# Fitting a helical minibinder to an HD domain protein

Let us begin with a tryptophan, set in a loop of the target, where the far end of a binder helix came to rest. The target was an HD domain-containing protein from Planctomycetia, and its partner a 74-residue minibinder.

Target sequence: MYLTPDGLRTAVPAGPADVPLSQGDILDDCQLVFWADETSEIAEQDKPHSTLARVIILTQACDLANEKTSRAVVAVVHDAGELVRTGRVKEKFIRDNVRRGQVYGWYFLPAHDSCPSFPESLVDLRDLHTIPLALLRGLKARGKHVCRLVTPYREHLAQHFSTTYSRIGLPEPYGTLD

Starting binder: MSVEEKLLASLREFERTGDERSYRRQMRQLEREFREEIKRLAQEGNFSAVYALVRVMVDVRREFHRLRARRRRQ

This is the structural model for those sequences.
């Protein structure tokens, strides 16, 4: 259910293919290749993992004067209902704490019922990846962009992200890598 | 040395030595500096620098796990 109290939209459809990627762009089917962290069993730590995920771009990687590599920081975006159904997060915790911005590491995105629609979602600010910008551009070119988070929610996300990392430091992902 | 440079230096030392215990100890020692630098940058409104520092941390952590896995296979 859409929960924006005053009907404000948190996102707009992604623009035409020739509009540059920016902070707040949400893309589907991003291939993540990563290694388990130290909280995983040692056998899992010794091998790569790969999955497809919905991601949100946190940085404006293209604005950096680093011509040798161009990588963006992304966070995984989860369907909130799926997290509840699988027991990873309780519905009451989302309703009472995460939606109010009181939980470091999670950022709530209300459901969006226009084109394209997407469900209530949680941005997992502890599940970060660096992705080549060329890969993200390829996703947009193939029609995998979902939407773009708008002002002021984009700024709220940046503030919540910074608070999260100033409080918890060098976090490990939640147990999403089991 | 900046927090960014210390993160990279710790990774390079692990690449040379394979000393996982030393690397993890250095990361724990860096935790306060990392948190304080994020806070300072955010208070200045410099979110581009916040994301850049976090990018380095993510890249360093990923590369550490990759290098460790390769060493254990040898």
């Amino acid at each position: 259910m859409y929960l924006t109290p005053d009907g404000l939209r948190t996102a707009v459809p992604a623009g035409p293919a020739d509009v540059p990627l920016s902070q707040g762009d949400i893309l589907d089917d991003c291939q993540l290749v990563f290694w388990a962290d130290e909280t995983s069993e040692i056998a899992e730590q010794d091998k790569p993992h790969s999955t497809l995920a919905r991601v949100i771009i946190l940085t404006q990687a293209c604005d950096l004067a680093n011509e040798k590599t161009s990588r963006a920081v992304v966070a995984v975006v989860h369907d909130a209902g799926e997290l509840v159904r699988t027991g990873r997060v309780k519905e009451k915790f989302i309703r009472d704490n995460v939606r109010r911005g009181q939980v470091y590491g999670w950022y709530f995105l209300p459901a969006h019922d226009s084109c394209p629609s997407f469900p209530e979602s949680l941005v997992d600010l502890r599940d970060l990846h660096t992705i080549p910008l060329a890969l993200l551009r390829g996703l947009k070119a193939r029609g995998k962009h979902v939407c773009r988070l708008v002002t002021p929610y984009r700024e709220h996300l940046a503030q919540h992200f910074s608070t999260t990392y100033s409080r918890i430091g060098l976090p490990e992902p939640y147990g999403t890598l089991d | 040395m900046s927090v960014e440079e210390k993160l990279l230096a710790s990774l390079r030392e692990f690449e040379r030595t394979g000393d996982e215990r030393s690397y993890r100890r250095q990361m724990r020692q860096l935790e306060r500096e990392f948190r304080e630098e994020i806070k300072r940058l955010a208070q200045e409104g410099n979110f581009s620098a916040v994301y850049a520092l976090v990018r380095v941390m993510v890249d360093v952590r990923r590369e550490f796990h990759r290098l460790r896995a390769r060493r254990r296979r040898q």

Nothing was tested at the bench; all structures and binding effects came from a model.

That tryptophan, W35, met H65, R66 and A69 of the binder's third helix. Earlier in that helix, V50, Y51 and V54 gathered around target F161, while the second helix covered the stretch near target Y165 and G169. Each trial altered the best design so far, which we will call the template.

## R35E+R66L

The first trial, R35E+R66L, gave a poorer predicted binder. Binder R35 had lain against target S166, I168 and G169; the shorter, oppositely charged glutamate reached only G169. Binder L66 still met target W35, so the loss may have come from helix 2.

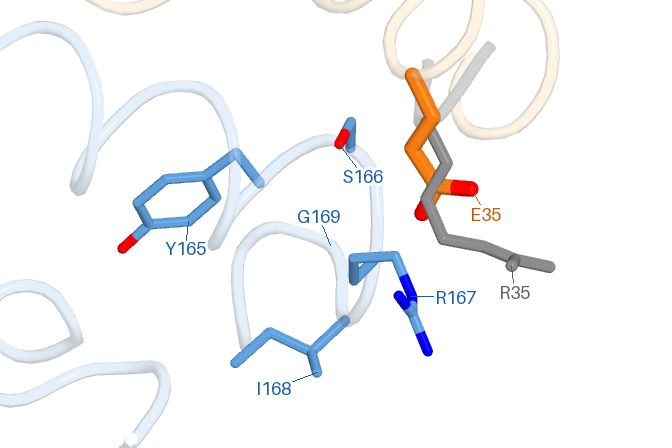
R35E beside target S166, I168 and G169, with the old side chain gray, the new one orange and target residues blue. Only one of the repeated predictions is pictured each time, with dashes for its possible hydrogen bonds; the text counts only contacts that most of the models share.

## F34L+R35I+R68K

The calculation strongly disfavored F34L+R35I+R68K. Binder F34 and R35 had covered the patch around target G169, and binder R68 had hydrogen-bonded to target Q45. No reliable complex emerged, so we could not tell which change mattered.

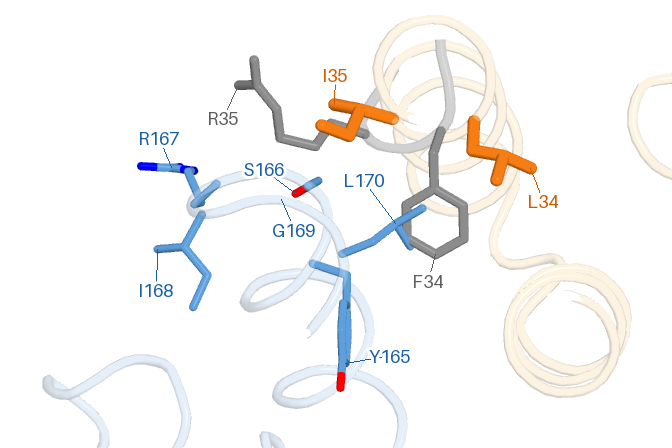
R35I and F34L with target residues Y165 through L170.

## V54A+H65K

V54A+H65K was far inferior by the score. Alanine trimmed the side chain facing target F161, and lysine replaced a ring against target W35. Either might have loosened the fit, but the variant could not be placed with confidence.

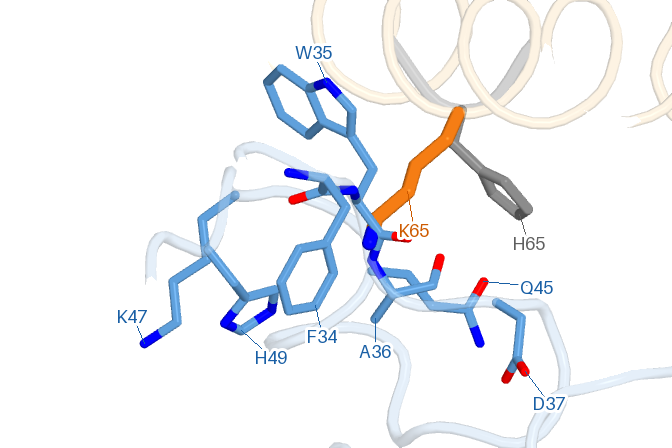
H65K, laid onto the template's pose, near target W35 and D37.

## F34T+F47L

With F34T+F47L came a much poorer predicted binder. Two aromatic rings went at once, one from target Y165 and G169, the other from target A158 and Q159. Perhaps too little surface was buried, although the new arrangement was uncertain.

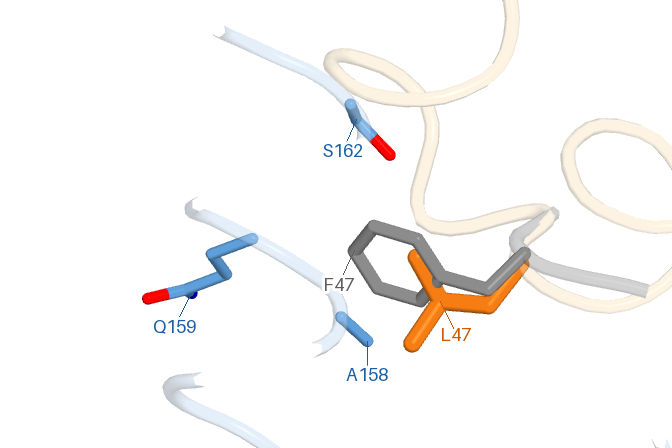
F47L, superimposed on the template's pose, with target A158, Q159 and S162.

## R35S+R73K

R35S+R73K was about level by the score, and the template stayed. Binder S35 kept only target S166, while position 73 grazed target D46 as before. Apparently, then, the broad reach of binder R35 was dispensable here.

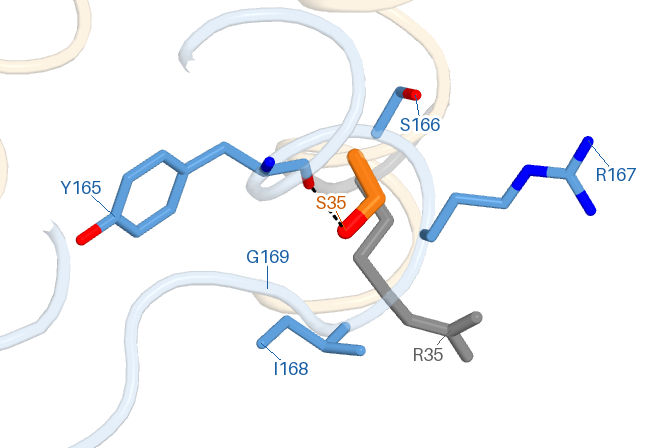
R35S beside target residues Y165 through G169.

## F47Y+H65R

F47Y+H65R was strongly favored by the calculation and became the template. Binder R65 kept the histidine's contact with target W35, reached D37 and formed a salt bridge with E38. Binder Y47 only skimmed the patch its phenylalanine had occupied. A long cation plausibly suited that acidic loop, though neither substitution was tried alone.

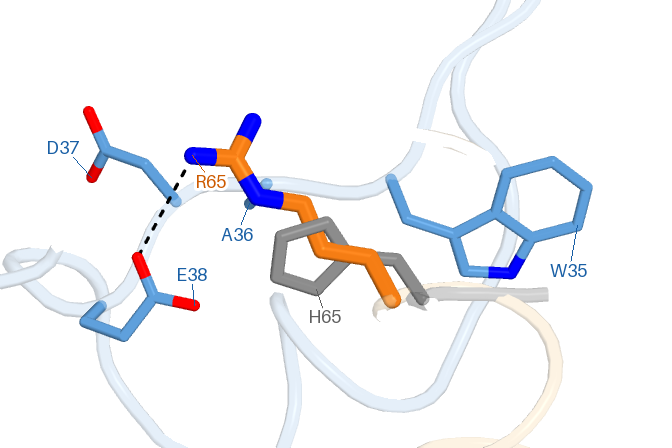
H65R with target W35, D37 and E38.

## V58L+R66Q

V58L+R66Q produced a far poorer predicted binder. At binder position 58, leucine kept target L128 and T130 but exchanged H129 for V73 and L170; binder Q66 stayed on target W35. Binder F34 also lost target Y165 and G169, suggesting that added bulk had disturbed helix 2.

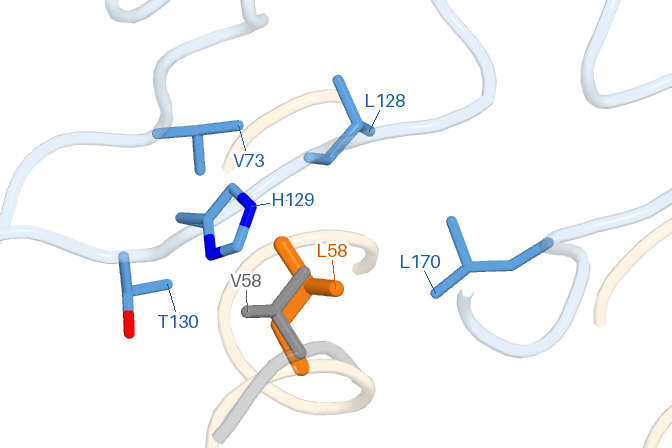
V58L among target V73, L128, H129, T130 and L170.

## F34L+V58K+R72K

By the score, F34L+V58K+R72K was greatly inferior. The model found no dependable placement. Burying a charge where binder V58 had met target L128 through T130 could have been costly, but so could losing binder F34's ring or R72's bonding to target Q45 and D46.

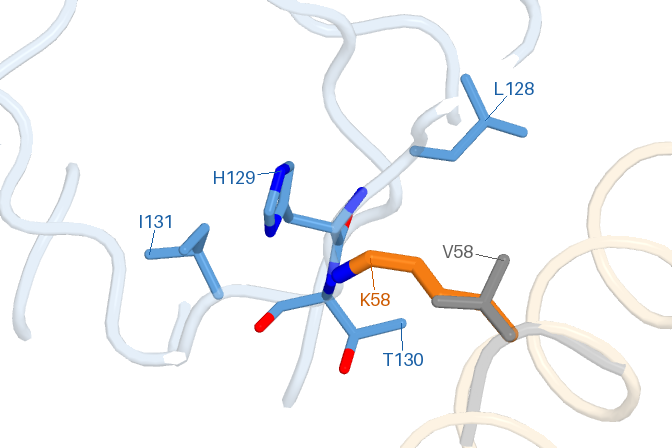
V58K, laid onto the template's pose, against target L128 through I131.

## V50T+R62N

The calculation disfavored V50T+R62N. Binder position 50 traded nonpolar contact with target F161 for a hydrogen bond to S162. At position 62, the shorter asparagine lost the bond to target V33's backbone and scarcely reached W35. The new bond seemingly did not repay those losses.

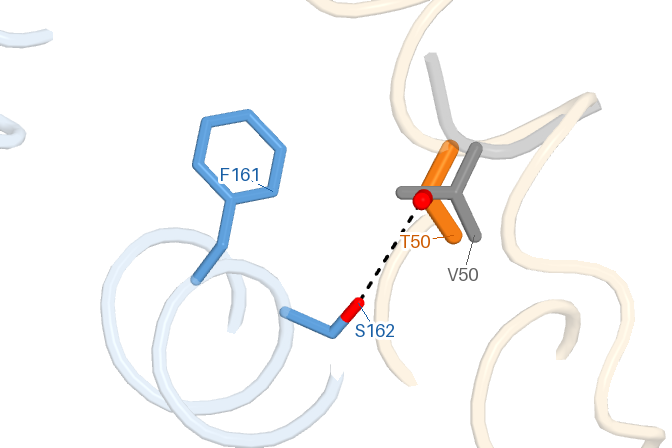
V50T beside target F161 and S162.

## Y51W+V58Y+R61M

Y51W+V58Y+R61M made a much poorer predicted binder. Binder W51 lost target Q23 and F161, and binder M61 could not keep the hydrogen bond to target P171. Binder Y58 gained hydrogen bonds to target Y165 and the R126 backbone but left H129 and T130. The larger rings may have fitted badly.

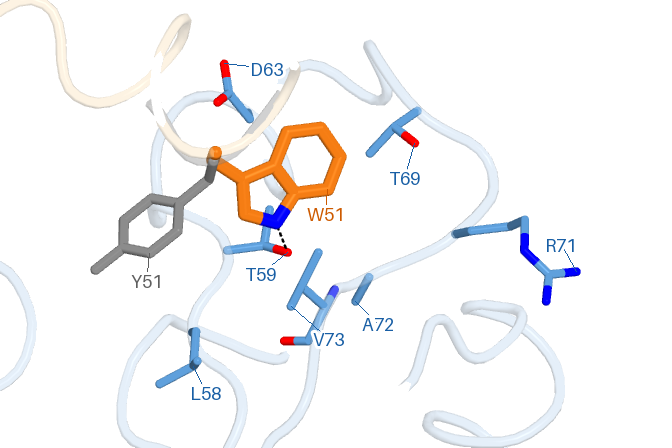
Y51W with target L58, T59 and V73.

## I38F+M57Q

I38F+M57Q was heavily disfavored by the calculation. Binder I38 and M57 had both rested against target Y165. A bulky ring and a polar amide might each have upset that hydrophobic packing, though no trustworthy structure confirmed it.

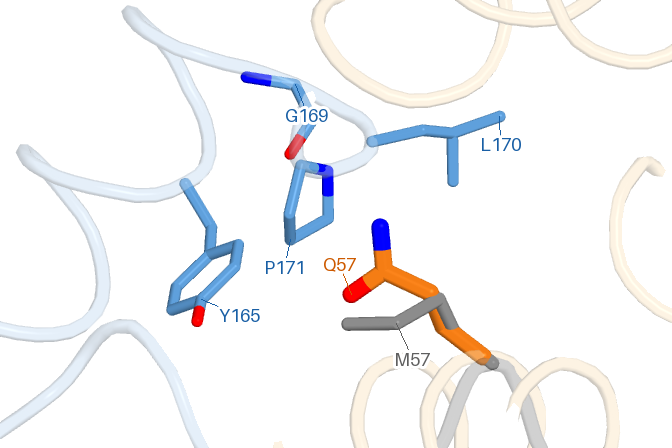
M57Q, overlaid on the template's pose, near target Y165, L170 and P171.

## R35L+R61S

Next, R35L+R61S proved far inferior by the score. Binder R35 had spanned target S166 through G169, and binder R61 had bonded to target P171's backbone. With both arginines gone, the docking was too uncertain to interpret.

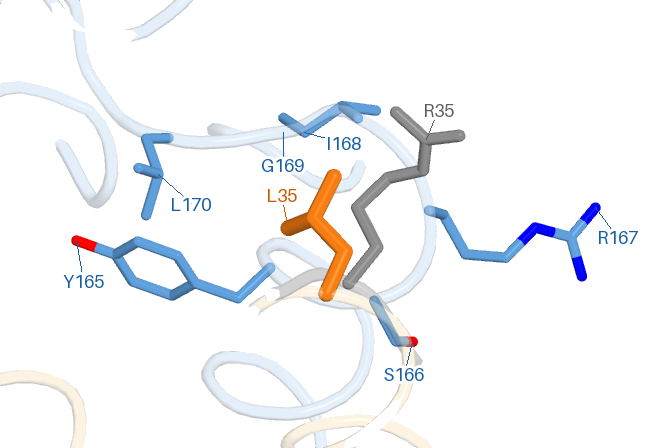
R35L beside target residues Y165 through L170.

## R35Y+R55E

R35Y+R55E yielded a far poorer predicted binder. It put a rigid ring near target S166 and reversed a charge over target V73 and T130. Without a credible complex, the cause remained open.

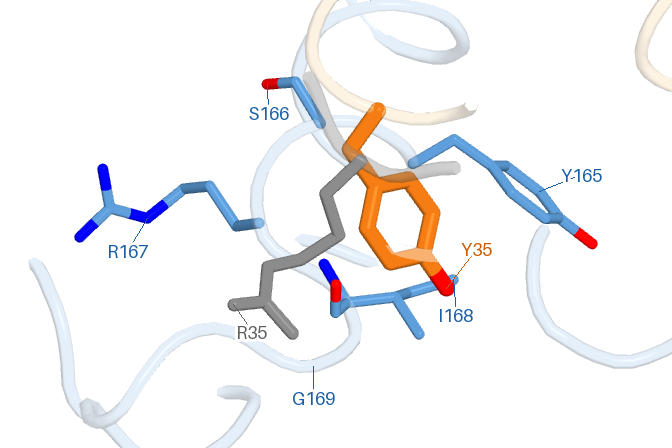
R35Y with target residues Y165 through G169.

## V50M+R61S

V50M+R61S was superior by the score, and both substitutions were carried forward. Methionine kept valine's contact with target F161 and extended to S162, while binder S61 gave up target P171 and merely brushed Y174. Recall that R61S had fared badly alongside R35L: either that leucine was the problem, or methionine compensated here.

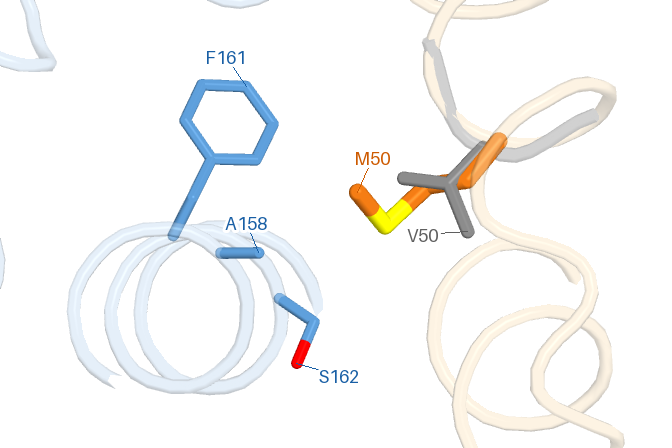
V50M with target A158, F161 and S162.

## Y51A+R66Y

The calculation sharply disfavored Y51A+R66Y. Binder Y51 had nestled against target L58 and F161, and alanine hardly reached the surface. Since binder Y66 preserved contact with target W35, an emptied pocket seemed the likelier explanation.

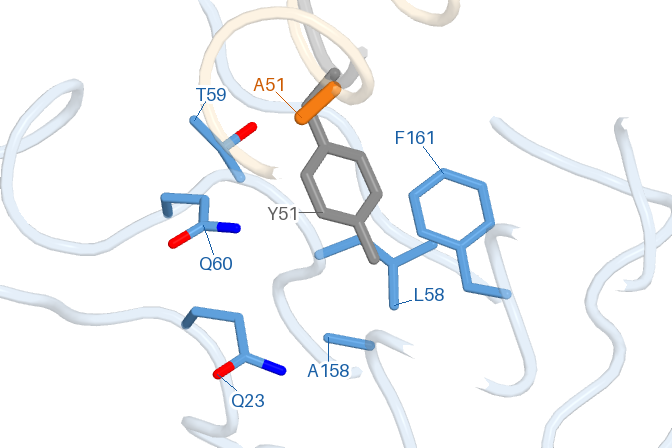
Y51A among target L58, T59 and F161.

## Y23F+K39A

Y23F+K39A was a much poorer predicted binder. Binder position 23 had no lasting target contact either way, and alanine at 39 largely withdrew from target S166. Nearby packing thinned, including binder I38 against target Y165, but the contacts hardly explained so large a drop.

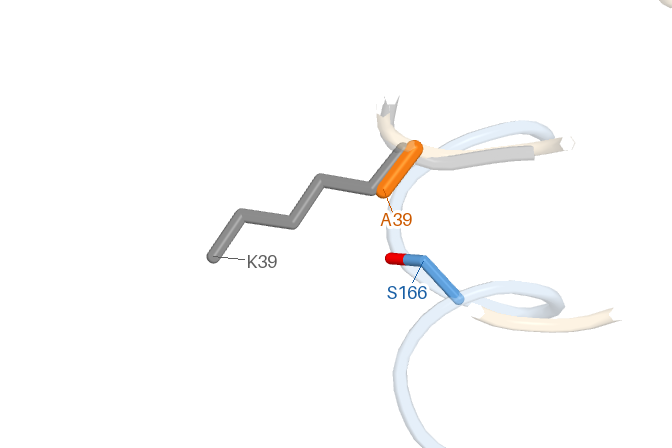
K39A beside target S166.

## S48D+Y51A

S48D+Y51A came out far inferior by the score. Binder S48 had hydrogen-bonded to target D63, which an aspartate might repel, and the ring against target F161 was again removed. The variant's position remained unresolved.

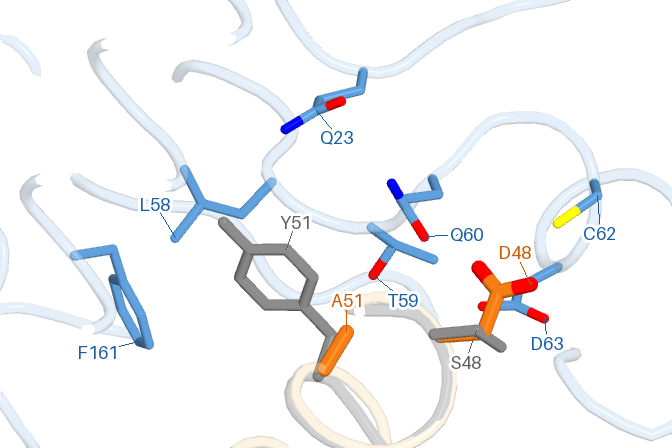
Y51A and S48D, laid onto the template's pose, near target L58, Q60, D63 and F161.

## E31N+R55G+R62Q

E31N+R55G+R62Q gave a better predicted binder and was kept. Binder position 31 moved from target G169 to Y174 and a hydrogen bond with L170's backbone. Binder position 62 switched its backbone bond from target V33 to W35, and glycine at 55 largely vacated target R71, V73 and T130. Neutral amides plausibly suited the exposed backbone, though no substitution earned separate credit.

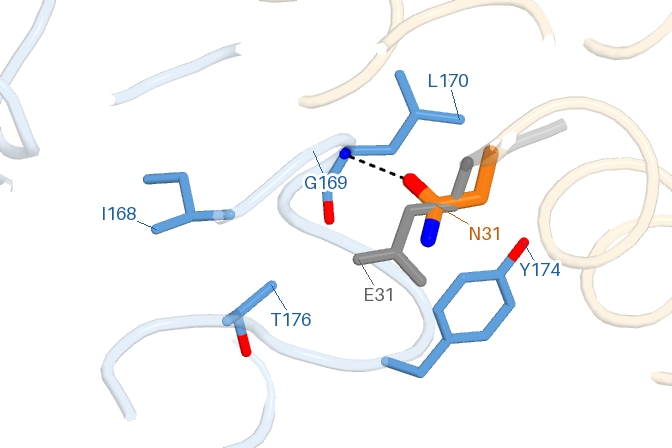
E31N with target G169, L170 and Y174.

## The design with E31N+F47Y+V50M+R55G+R61S+R62Q+H65R

That last variant was the best overall, and a far better predicted binder than the start.

Final sequence: MSVEEKLLASLREFERTGDERSYRRQMRQLNREFREEIKRLAQEGNYSAMYALVGVMVDVSQEFRRLRARRRRQ

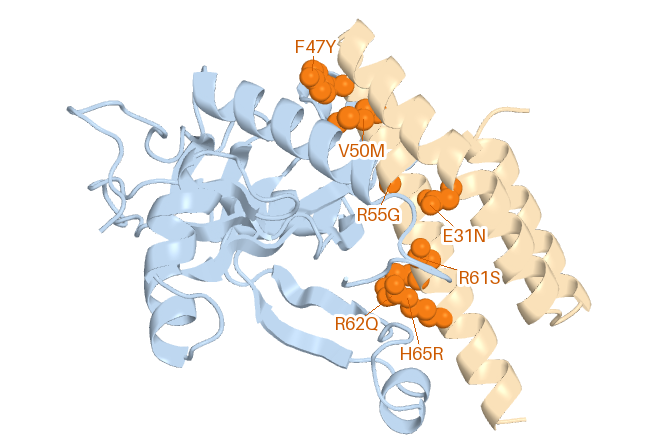
The final complex, with the target pale blue, the binder pale orange and side chains that differ from the start as orange spheres.

So what did this target want? The predictions favored a closely fitted hydrophobic center: binder M50, Y51 and V54 around target F161, a compact valine at 58 against target L128 through T130, and binder F34, I38 and M57 over the target's Y165 to L170 stretch. Around it, they favored designs with arginine at binder position 65, beside target W35 and nearby acids, and amides at binder positions 31 and 62 to meet the target backbone. Binder positions 55 and 61 could be small.

The things to avoid were all inferred from combined substitutions. The calculation disfavored designs that removed the binder's rings at 34 or 51, enlarged 58, put polar groups at 50 or 57, or set an acid opposite target D63.